# Mutating a nanobody against a carrier domain-containing protein

The target was a carrier domain-containing protein from Gammaproteobacteria.

Target sequence: MWCNHVIIKINHREEFMDTLIELLTNTFGIDESEINRYKTLEDMGLDSICIVELQVEIERKFSKKDGSLTLINTDTLDNILMKLDDI

Starting nanobody, numbered sequentially along the chain: QVQLQESGGGLVQAGGSLRLSCAASGSLSSVNAVDWDRQAPGKQRELVATINDEGRTNYADSVKGRFTISRDNAKNTVYLQMNSLKPEDTAVYYCNAGPYKGYRWEERYWGQGTQVTVSS

Computed backbone of the complex, before any changes:
């Protein structure tokens, strides 16, 4: 009879950031030492094809409509976070 | 330990300006990012602007060109200059700071927030 078991949902931005870093390291092979809030996708070594692939992976992970996210090479992690909040 | 205190909120007419301050009672040099977030009633908290220890900045598209984040290391304070305010900017504004370079949310220090209300 314990009704106070609430799954505390972390802020979507915080959950996104953890997931995005995991995608960059595990799926895209970016060295963790190259990941920083102030580096662009280009600075981290992503080319235009990888950026489109990252875009698709993010849309799928967060159940967003296909094509709703548009990433560019000058986006930082925070820019991606802000774009996700808008869609 | 870093303690943060926001100030400068208030009621302002649309088109007006406010300057928010985030004063730290510990050294900001031990953190690599200070962010301004905001939360409007019934909405999730959103990142508005960020500034790092090297002075690099970034902004949400909704405030770009209207808001400017800055820091004064001598005063241990981060500012958010808000110009051309709109009713949709109405929210509680929170400053927050991380003790590590990067993105670790669980180790961030948060202020208690300051209310900004923009009337039409």
């Amino acid at each position: 009879m314990w009704c106070n078991h609430v799954i505390i949902k972390i802020n979507h931005r915080e959950e996104f950031m953890d997931t995005l870093i995991e995608l960059l390291t595990n799926t895209f092979g970016i060295d963790e030492s190259e990941i920083n809030r102030y580096k662009t996708l280009e600075d981290m070594g992503l080319d235009s094809i990888c950026i489109v692939e990252l875009q698709v992976e993010i849309e799928r992970k967060f159940s967003k409509k296909d094509g709703s996210l548009t990433l560019i090479n000058t986006d930082t992690l925070d820019n991606i976070l802000m774009k996700l909040d808008d869609i | 330990q870093v303690q943060l205190q926001e100030s400068g909120g208030g009621l302002v007419q649309a088109g007006g300006s406010l300057r928010l301050s985030c004063a730290a009672s510990g050294s900001l040099s031990s953190v690599n990012a200070v962010d301004w977030d905001r939360q409007a009633p019934g909405k999730q908290r959103e990142l508005v602007a960020t500034i790092n220890d090297e002075g690099r900045t970034n902004y949400a598209d909704s405030v770009k060109g209207r808001f400017t984040i800055s820091r004064d290391n001598a005063k241990n304070t981060v500012y958010l200059q808000m110009n051309s305010l709109k009713p949709e900017d109405t929210a509680v504004y929170y400053c927050n700071a991380g003790p590590y370079k990067g993105y670790r949310w669980e180790e961030r220090y948060w202020g208690q927030g300051t209310q900004v209300t923009v009337s039409s």

All structures and binding outcomes were computed, and none was measured.

## Design 1: Asn32 to Asp

Asn32 to Asp, in CDR1, was predicted to be binding-neutral. The asparagine had only grazed target Tyr38, and the aspartate made no lasting contact, so there was probably little to lose. The starting nanobody remained the working design.

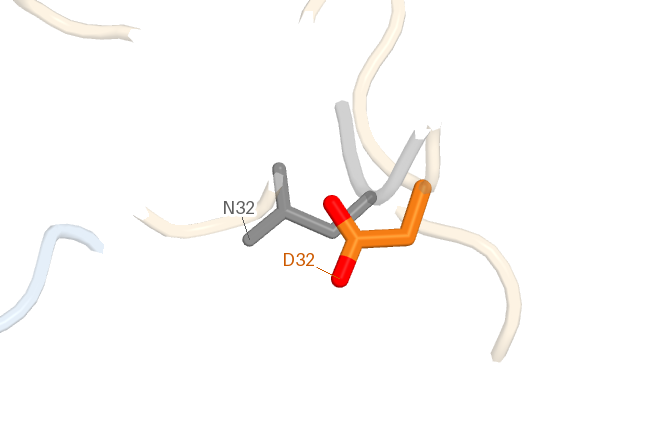
Asn32 to Asp, with the old side chain (gray) overlaid on the new (orange) and no target residues (blue in other close-ups) near enough to draw. Only one of the repeated predictions is pictured each time, with dashes for its possible hydrogen bonds; some don't hold up in repeat predictions, and the text doesn't count them.

## Design 2: Asp35 to Asn, Ile51 to Arg, Tyr103 to Arg

With these three mutations, predicted binding deteriorated, and they were dropped. Asp35 in CDR1 had formed a salt bridge with target Arg37, Ile51 in CDR2 had brushed target Tyr38, and Tyr103 in CDR3 had rested against target Met17 and Ile21. No reliable pose emerged. Neutralizing the acid and putting a charge beside hydrophobic residues were both plausible costs.

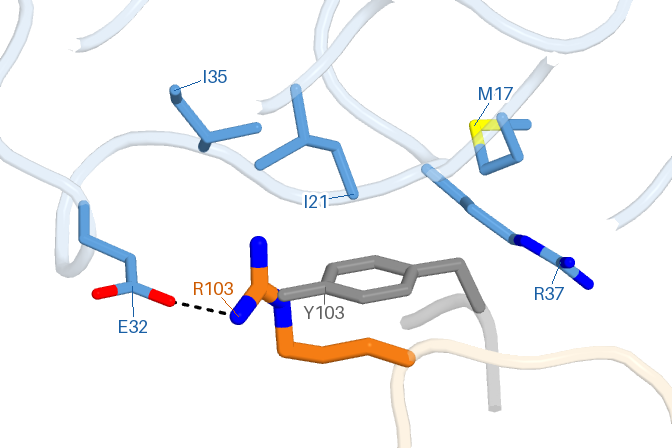
Tyr103 to Arg, with target Met17, Ile21, Glu32, Ile35 and Arg37.

## Design 3: Asp35 to Gln, Asn52 to Ile, Gly102 to Trp

This combination reduced modelled target engagement and was not kept. Glutamine lacked the charge that had paired Asp35 with target Arg37. Asn52 in CDR2 had lain against target Tyr38, and Gly102 in CDR3 had just reached target Arg37, where tryptophan may have been too bulky. The variant could not be placed reliably, and no single mutation could be blamed.

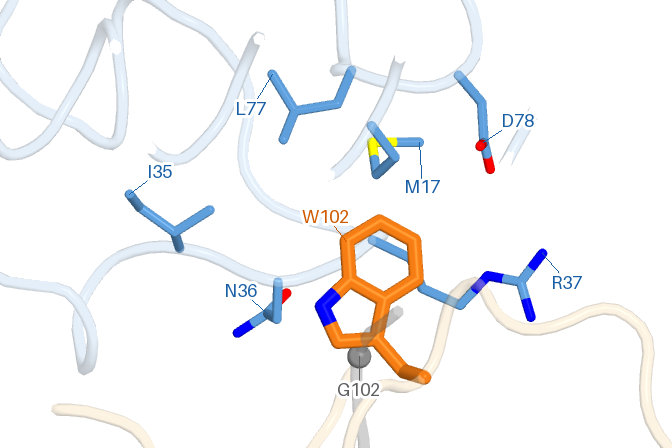
Gly102 to Trp, with target Met17, Ile35, Asn36, Arg37, Leu77 and Asp78.

## Design 4: Arg56 to Asn, Tyr59 to Glu, Arg108 to Asp

For predicted binding, these mutations were detrimental, and the working design stood. In CDR2, Arg56 had packed against target Tyr38 and hydrogen-bonded to its backbone, while Tyr59 had skimmed target Met82. Arg108 in CDR3 had sat near the similarly charged target Arg37. The new pose was uncertain, but losses in CDR2 may have outweighed any relief of repulsion.

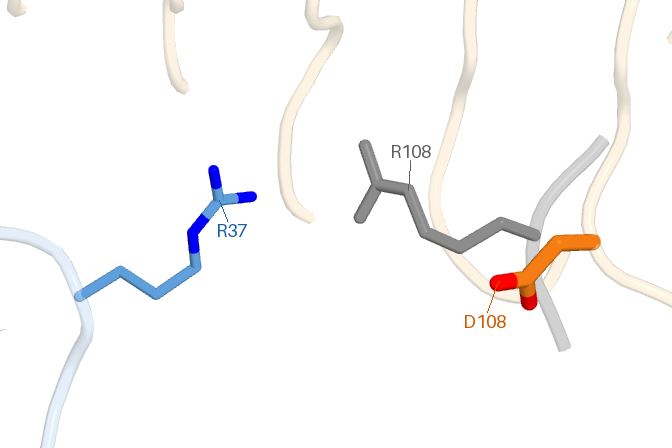
Arg108 to Asp, laid onto the earlier pose beside target Arg37.

## Design 5: Thr50 to Met, Asn52 to Phe

Once both CDR2 mutations were made, the modelled interaction was undermined, so neither was retained. Thr50 had hydrogen-bonded to target Tyr38, and Asn52 had packed against the same residue. Two larger, nonpolar side chains may have crowded this spot and removed a polar contact, though there was no dependable pose to confirm it.

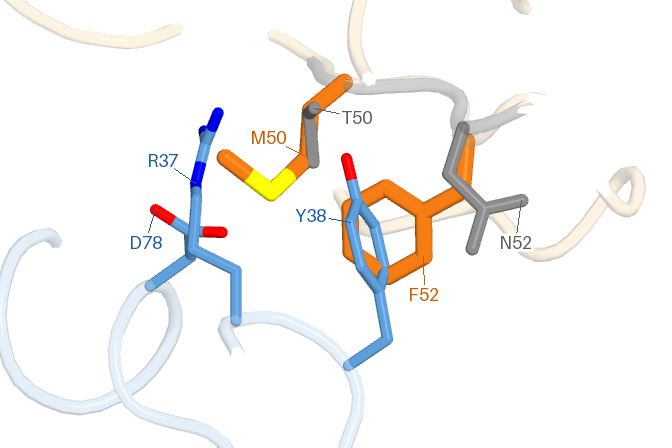
Thr50 to Met and Asn52 to Phe on the earlier pose, with target Arg37, Tyr38 and Asp78.

## Design 6: Arg108 to Glu

The Arg108 to Glu variant was expected to bind more avidly and became the working design. Reversing the charge removed the likely repulsion from target Arg37, although the glutamate itself only brushed target Ile10.

The nanobody also moved. Its Thr50 now packed against target Arg37 and its Asn58 against target Thr76, and its Tyr59 backbone hydrogen-bonded to target Asn79. Framework Asp37 lost its salt bridge and Leu47 its packing with target Arg13, while framework Glu46 drew away from the negative target Asp86. The gain may have come from this resettling as much as from the charge itself.

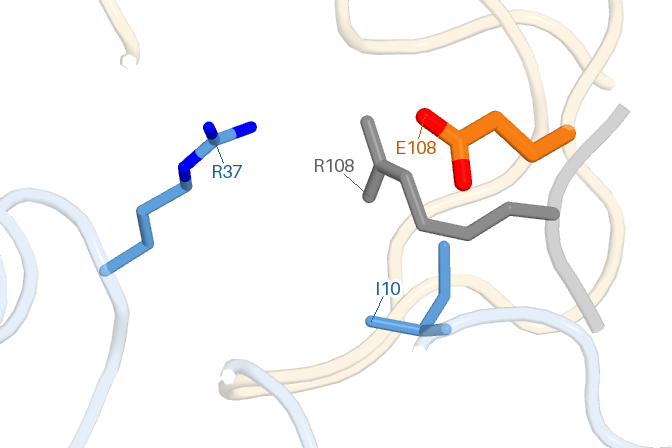
Arg108 to Glu, with target Ile10 and Arg37.

## Design 7: Ala33 to Lys, Glu108 to His

This pair was a large loss for predicted binding and was discarded. Ala33 in CDR1 had lightly touched target Arg37 and Tyr38, as Glu108 had target Ile10. The variant found no convincing placement. A long, positive lysine beside the target arginine was a plausible cause, but its effect could not be separated from the histidine's.

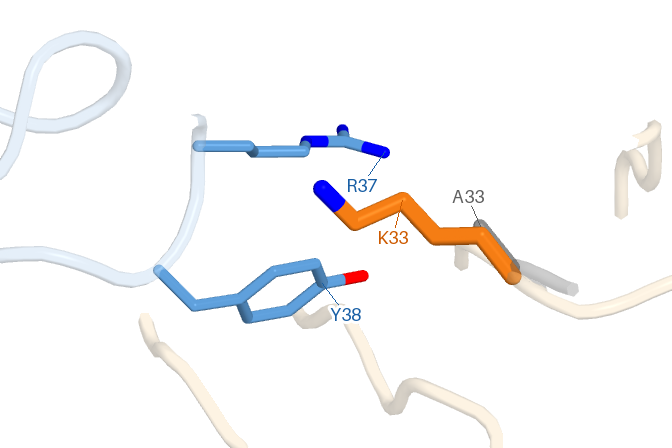
Ala33 to Lys on the earlier pose, with target Arg37 and Tyr38.

## Design 8: Val31 to Ile, Asn32 to Asp, Arg56 to Trp

With these mutations, predicted binding improved over the working design, and all three were carried forward. CDR1 positions 31 and 32 made no steady contact before or after. Trp56 lay against target Tyr38 as the arginine had, and its broad ring may have suited that aromatic neighbour better, although it was never tested alone.

The pose shifted in ways that did not explain the gain. Binder Thr50 lost its hydrogen bond and packing with target Tyr38, and binder Asn58 its packing with target Thr76. Binder Glu46 and Glu108 approached like charges on target Asp86 and Glu14, respectively.

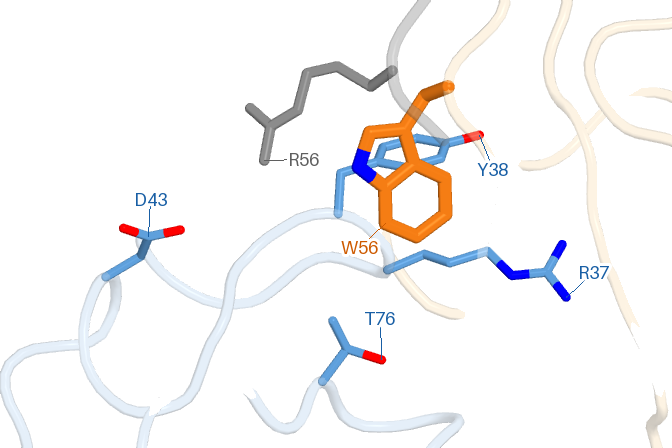
Arg56 to Trp, with target Arg37, Tyr38, Asp43 and Thr76.

## Design 9: Pro99 to Lys

Pro99 to Lys, in CDR3, sharply reduced modelled engagement, and design 8 remained the working design. The proline had no stable target contact and the variant no trustworthy pose, so contacts did not explain the loss.

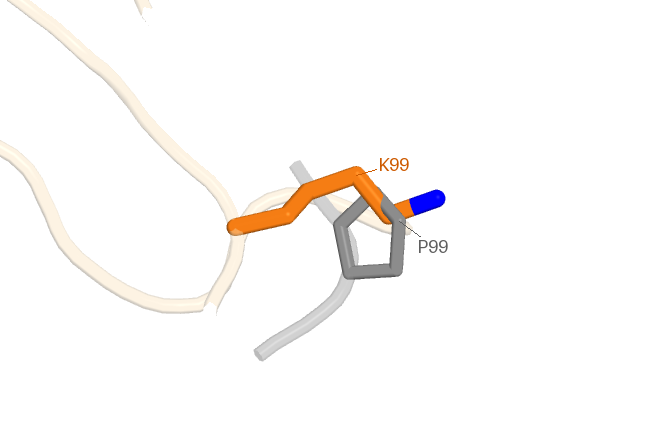
Pro99 to Lys, with no target residue near enough to draw.

## Design 10: Tyr59 to Met, Tyr103 to Trp, Glu108 to His

As far as predicted binding went, this set was highly detrimental and was rejected. Tyr103 had packed against target Met17, Ile21 and Glu32 and hydrogen-bonded to the glutamate. Tryptophan kept the first two and reached target Leu77, but lost the glutamate. Met59, like the tyrosine before it, barely met target Met82, and His108 left target Glu14 to graze Arg13.

In the shifted pose, binder Asp35 and Trp105 engaged target Arg13. Target Arg37 gained a hydrogen bond from binder Thr50 but lost packing with binder Thr50 and Tyr100, along with its backbone hydrogen bond to binder Gly102. A loosened CDR3 grip may have driven the decline.

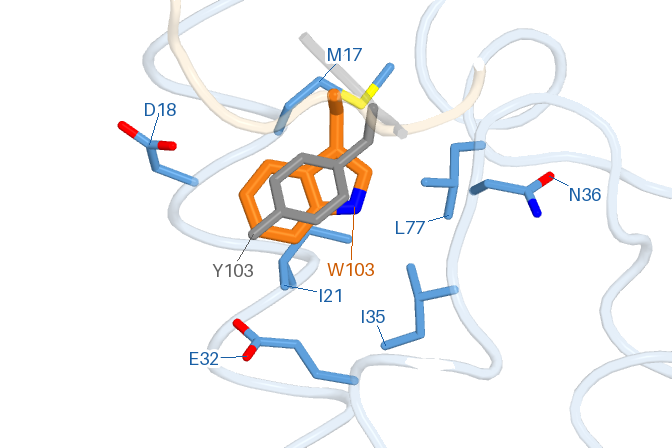
Tyr103 to Trp, with target residues including Met17, Ile21, Glu32 and Leu77.

## Design 11: Pro99 to Lys, Glu108 to Arg

Once these two mutations were made, the modelled interaction was strengthened, and this became the working design. Neither new side chain held a target contact. Restoring arginine removed the acid near target Glu14, and binder Thr50 gained a hydrogen bond to target Arg37.

Only position 108 distinguished this variant from design 9, so with Lys99 present, the predictions strongly preferred arginine to glutamate. In design 6 the preference had run the other way. The best charge apparently depended on the surrounding sequence and pose, though contacts accounted poorly for so large a swing.

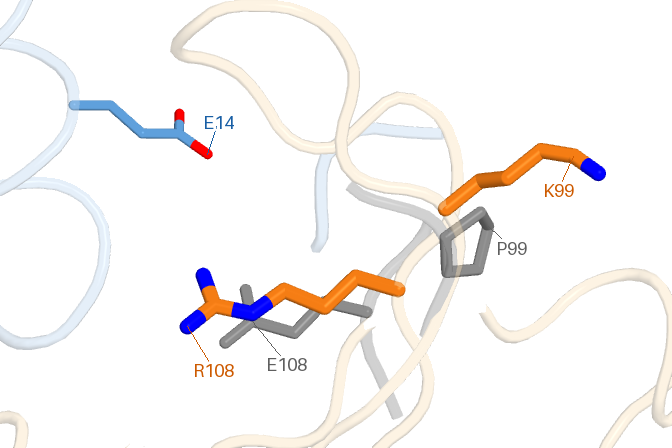
Glu108 to Arg and Pro99 to Lys, with target Glu14.

## Design 12: Asp35 to Gln, Gly102 to Asp, Arg104 to Tyr

This variant was expected to bind far less avidly than the working design and was set aside. Asp35 had formed a salt bridge with target Arg37, and Arg104 in CDR3 another with target Asp18. Neutral replacements could sustain neither. Gly102 had bonded backbone to backbone with target Arg37, a geometry that may have relied on glycine's flexibility. No credible pose was obtained.

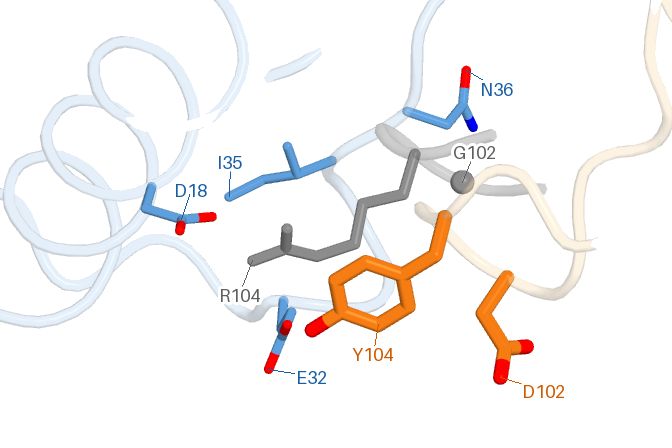
Arg104 to Tyr and Gly102 to Asp on the earlier pose, with target Asp18, Glu32, Ile35 and Asn36.

## Design 13: Thr50 to Glu, Tyr59 to Val

These two mutations were a loss for predicted binding and were not adopted. Glu50 replaced threonine's hydrogen bond to target Arg37 with a salt bridge, but also sat near the negative target Asp78. Val59 lost the backbone hydrogen bond to target Asn79, only brushing it and Met82. Those costs may have exceeded the value of the bridge and of new packing between binder Tyr103 and target Ile35.

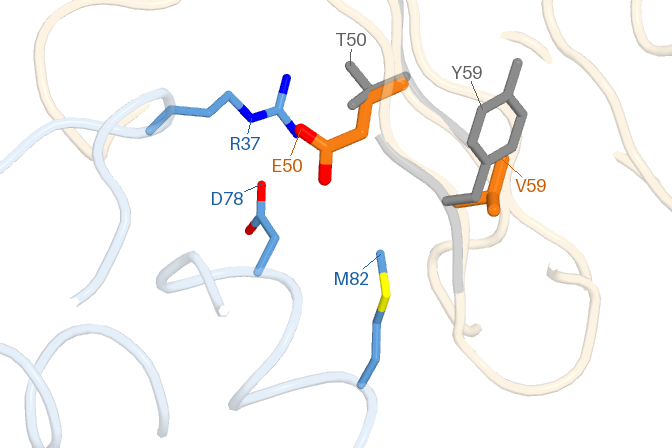
Thr50 to Glu and Tyr59 to Val, with target Arg37, Asp78 and Met82.

## Design 14: Thr50 to Asp

With Thr50 to Asp, predicted binding deteriorated greatly, and threonine stayed. Where threonine had hydrogen-bonded to target Arg37, aspartate formed a salt bridge and added a hydrogen bond to target Tyr38, yet it too lay near target Asp78.

The pose moved, separating binder Trp56 from target Thr76 and shifting binder Tyr103 from target Met17 to Ile35. Target Arg13 paired with framework Asp37 but also neared binder Arg108. Repulsion at position 50 probably unsettled the wider interface despite the added salt bridges.

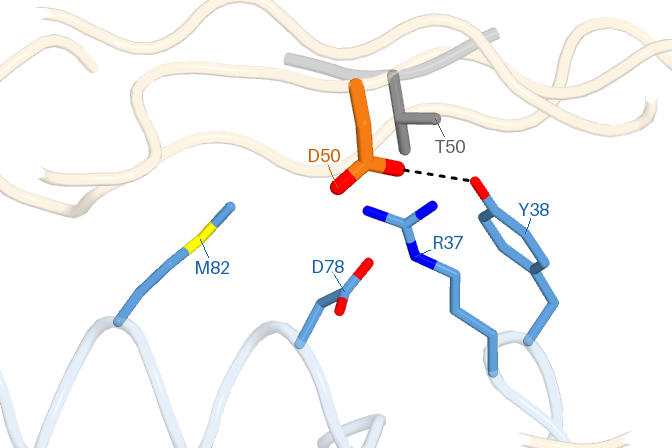
Thr50 to Asp, with target Arg37, Tyr38, Asp78 and Met82.

## Design 15: Thr50 to Pro, Tyr100 to Thr, Tyr103 to Ile

These mutations greatly reduced computed engagement and were not carried forward. Pro50 could not keep the hydrogen bond to target Arg37, and Thr100 in CDR3 lost the tyrosine's packing against that residue. Ile103 still met target Met17 and Ile21 and added Asn36, Arg37 and Leu77, but gave up Glu32.

As the pose shifted, binder Tyr59 and Gly102 lost their backbone hydrogen bonds, and target Arg13 again paired with binder Asp37 and neared binder Arg108. The extra packing apparently could not replace the lost polar contacts.

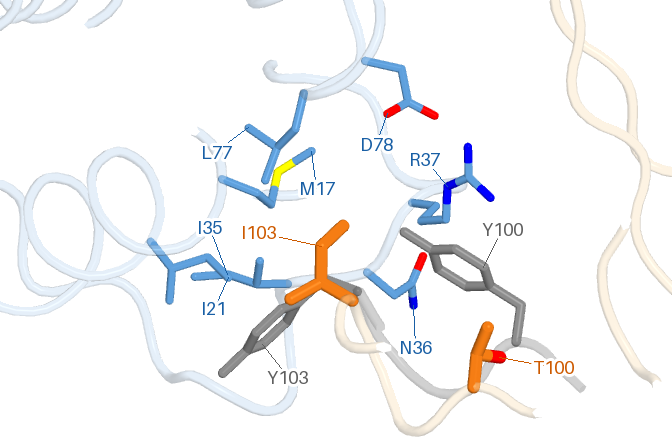
Tyr103 to Ile and Tyr100 to Thr, with target residues including Met17, Ile21, Arg37 and Leu77.

## Design 16: Ala33 to Arg, Tyr103 to Arg

For modelled binding, the two arginines were severely detrimental, and the working design was unchanged. Ala33 had sat at the edge of target Arg37 and Tyr38, where a large cation risked crowding and repulsion. Arg103 removed the ring that had covered target Met17 and Ile21 and the hydroxyl available to target Glu32. Without a reliable pose, either remained a possible cause.

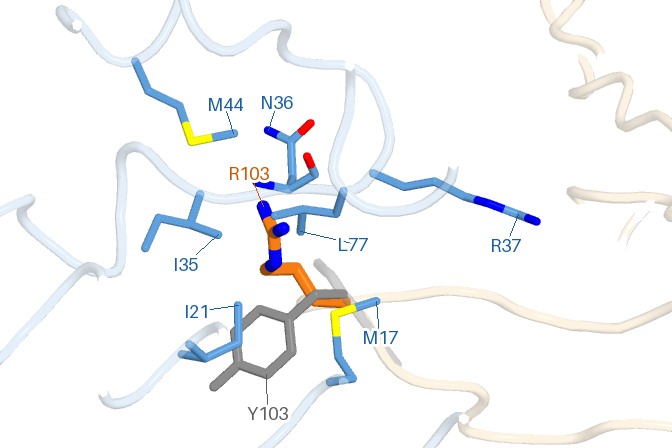
Tyr103 to Arg on the earlier pose, with target residues including Met17, Ile21, Arg37 and Leu77.

## Design 17: Asp35 to Tyr, Thr50 to Ile, Tyr59 to Lys

Once these mutations were made, the predicted interaction was badly undermined, and they were discarded. Asp35 and Thr50 had held target Arg37 through a salt bridge and a hydrogen bond, which their replacements could not reproduce. Tyr59 had bound target Asn79 through its backbone, so lysine's effect was less clear. The complex had no well-defined arrangement, plausibly because the target arginine had lost those partners.

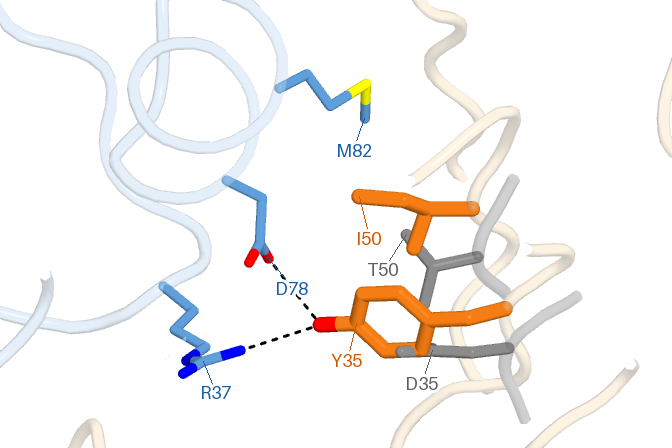
Asp35 to Tyr and Thr50 to Ile, with target Arg37, Asp78 and Met82.

## The best design

Design 11 was the best overall, with a confidently modelled interface and far better predicted binding than the start. It carried Val31 to Ile, Asn32 to Asp, Arg56 to Trp and Pro99 to Lys, with position 108 back at arginine.

Final sequence: QVQLQESGGGLVQAGGSLRLSCAASGSLSSIDAVDWDRQAPGKQRELVATINDEGWTNYADSVKGRFTISRDNAKNTVYLQMNSLKPEDTAVYYCNAGKYKGYRWEERYWGQGTQVTVSS

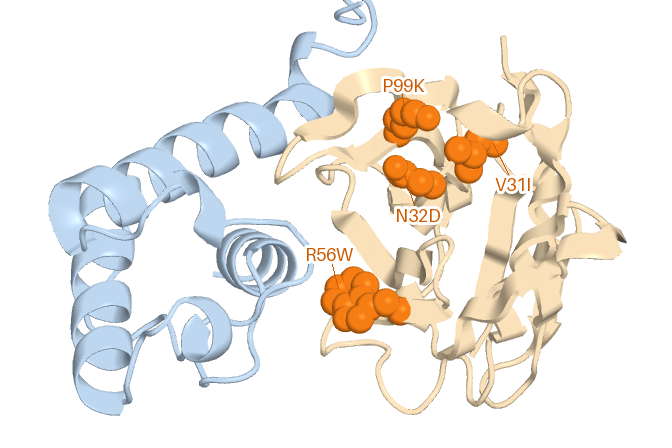
The final complex, with the target pale blue, the binder pale orange and side chains that differ from the start as orange spheres.

## What the predictions favored

The predictions favored a binder that surrounded target Arg37, using an acid at position 35, a small, neutral hydrogen-bonding threonine at 50, an aromatic ring at 100 and a glycine backbone at 102. Tyrosine at binder position 103 suited both the hydrophobic target Met17 and Ile21 and the polar Glu32, while a positive side chain at 104 paired with target Asp18. Most of these preferences were inferred from contacts and combined mutations.

In CDR2, the favored arrangement set Asn52 and an aromatic Trp56 against target Tyr38, with the tryptophan also reaching target Thr76. Binder Asn58 hydrogen-bonded to target Thr76 and Asn79, and the binder's Tyr59 backbone to the latter. Nonpolar framework Leu47 and Ala60 covered target Met82.

The predictions disfavored an acid at binder position 50, where pairing with target Arg37 also meant approaching target Asp78. They also disfavored every combination that replaced binder Asp35, Tyr59 or Tyr103, or put a long positive side chain at 33. Binder positions 99 and 108 mattered despite making little direct contact, and were best judged together.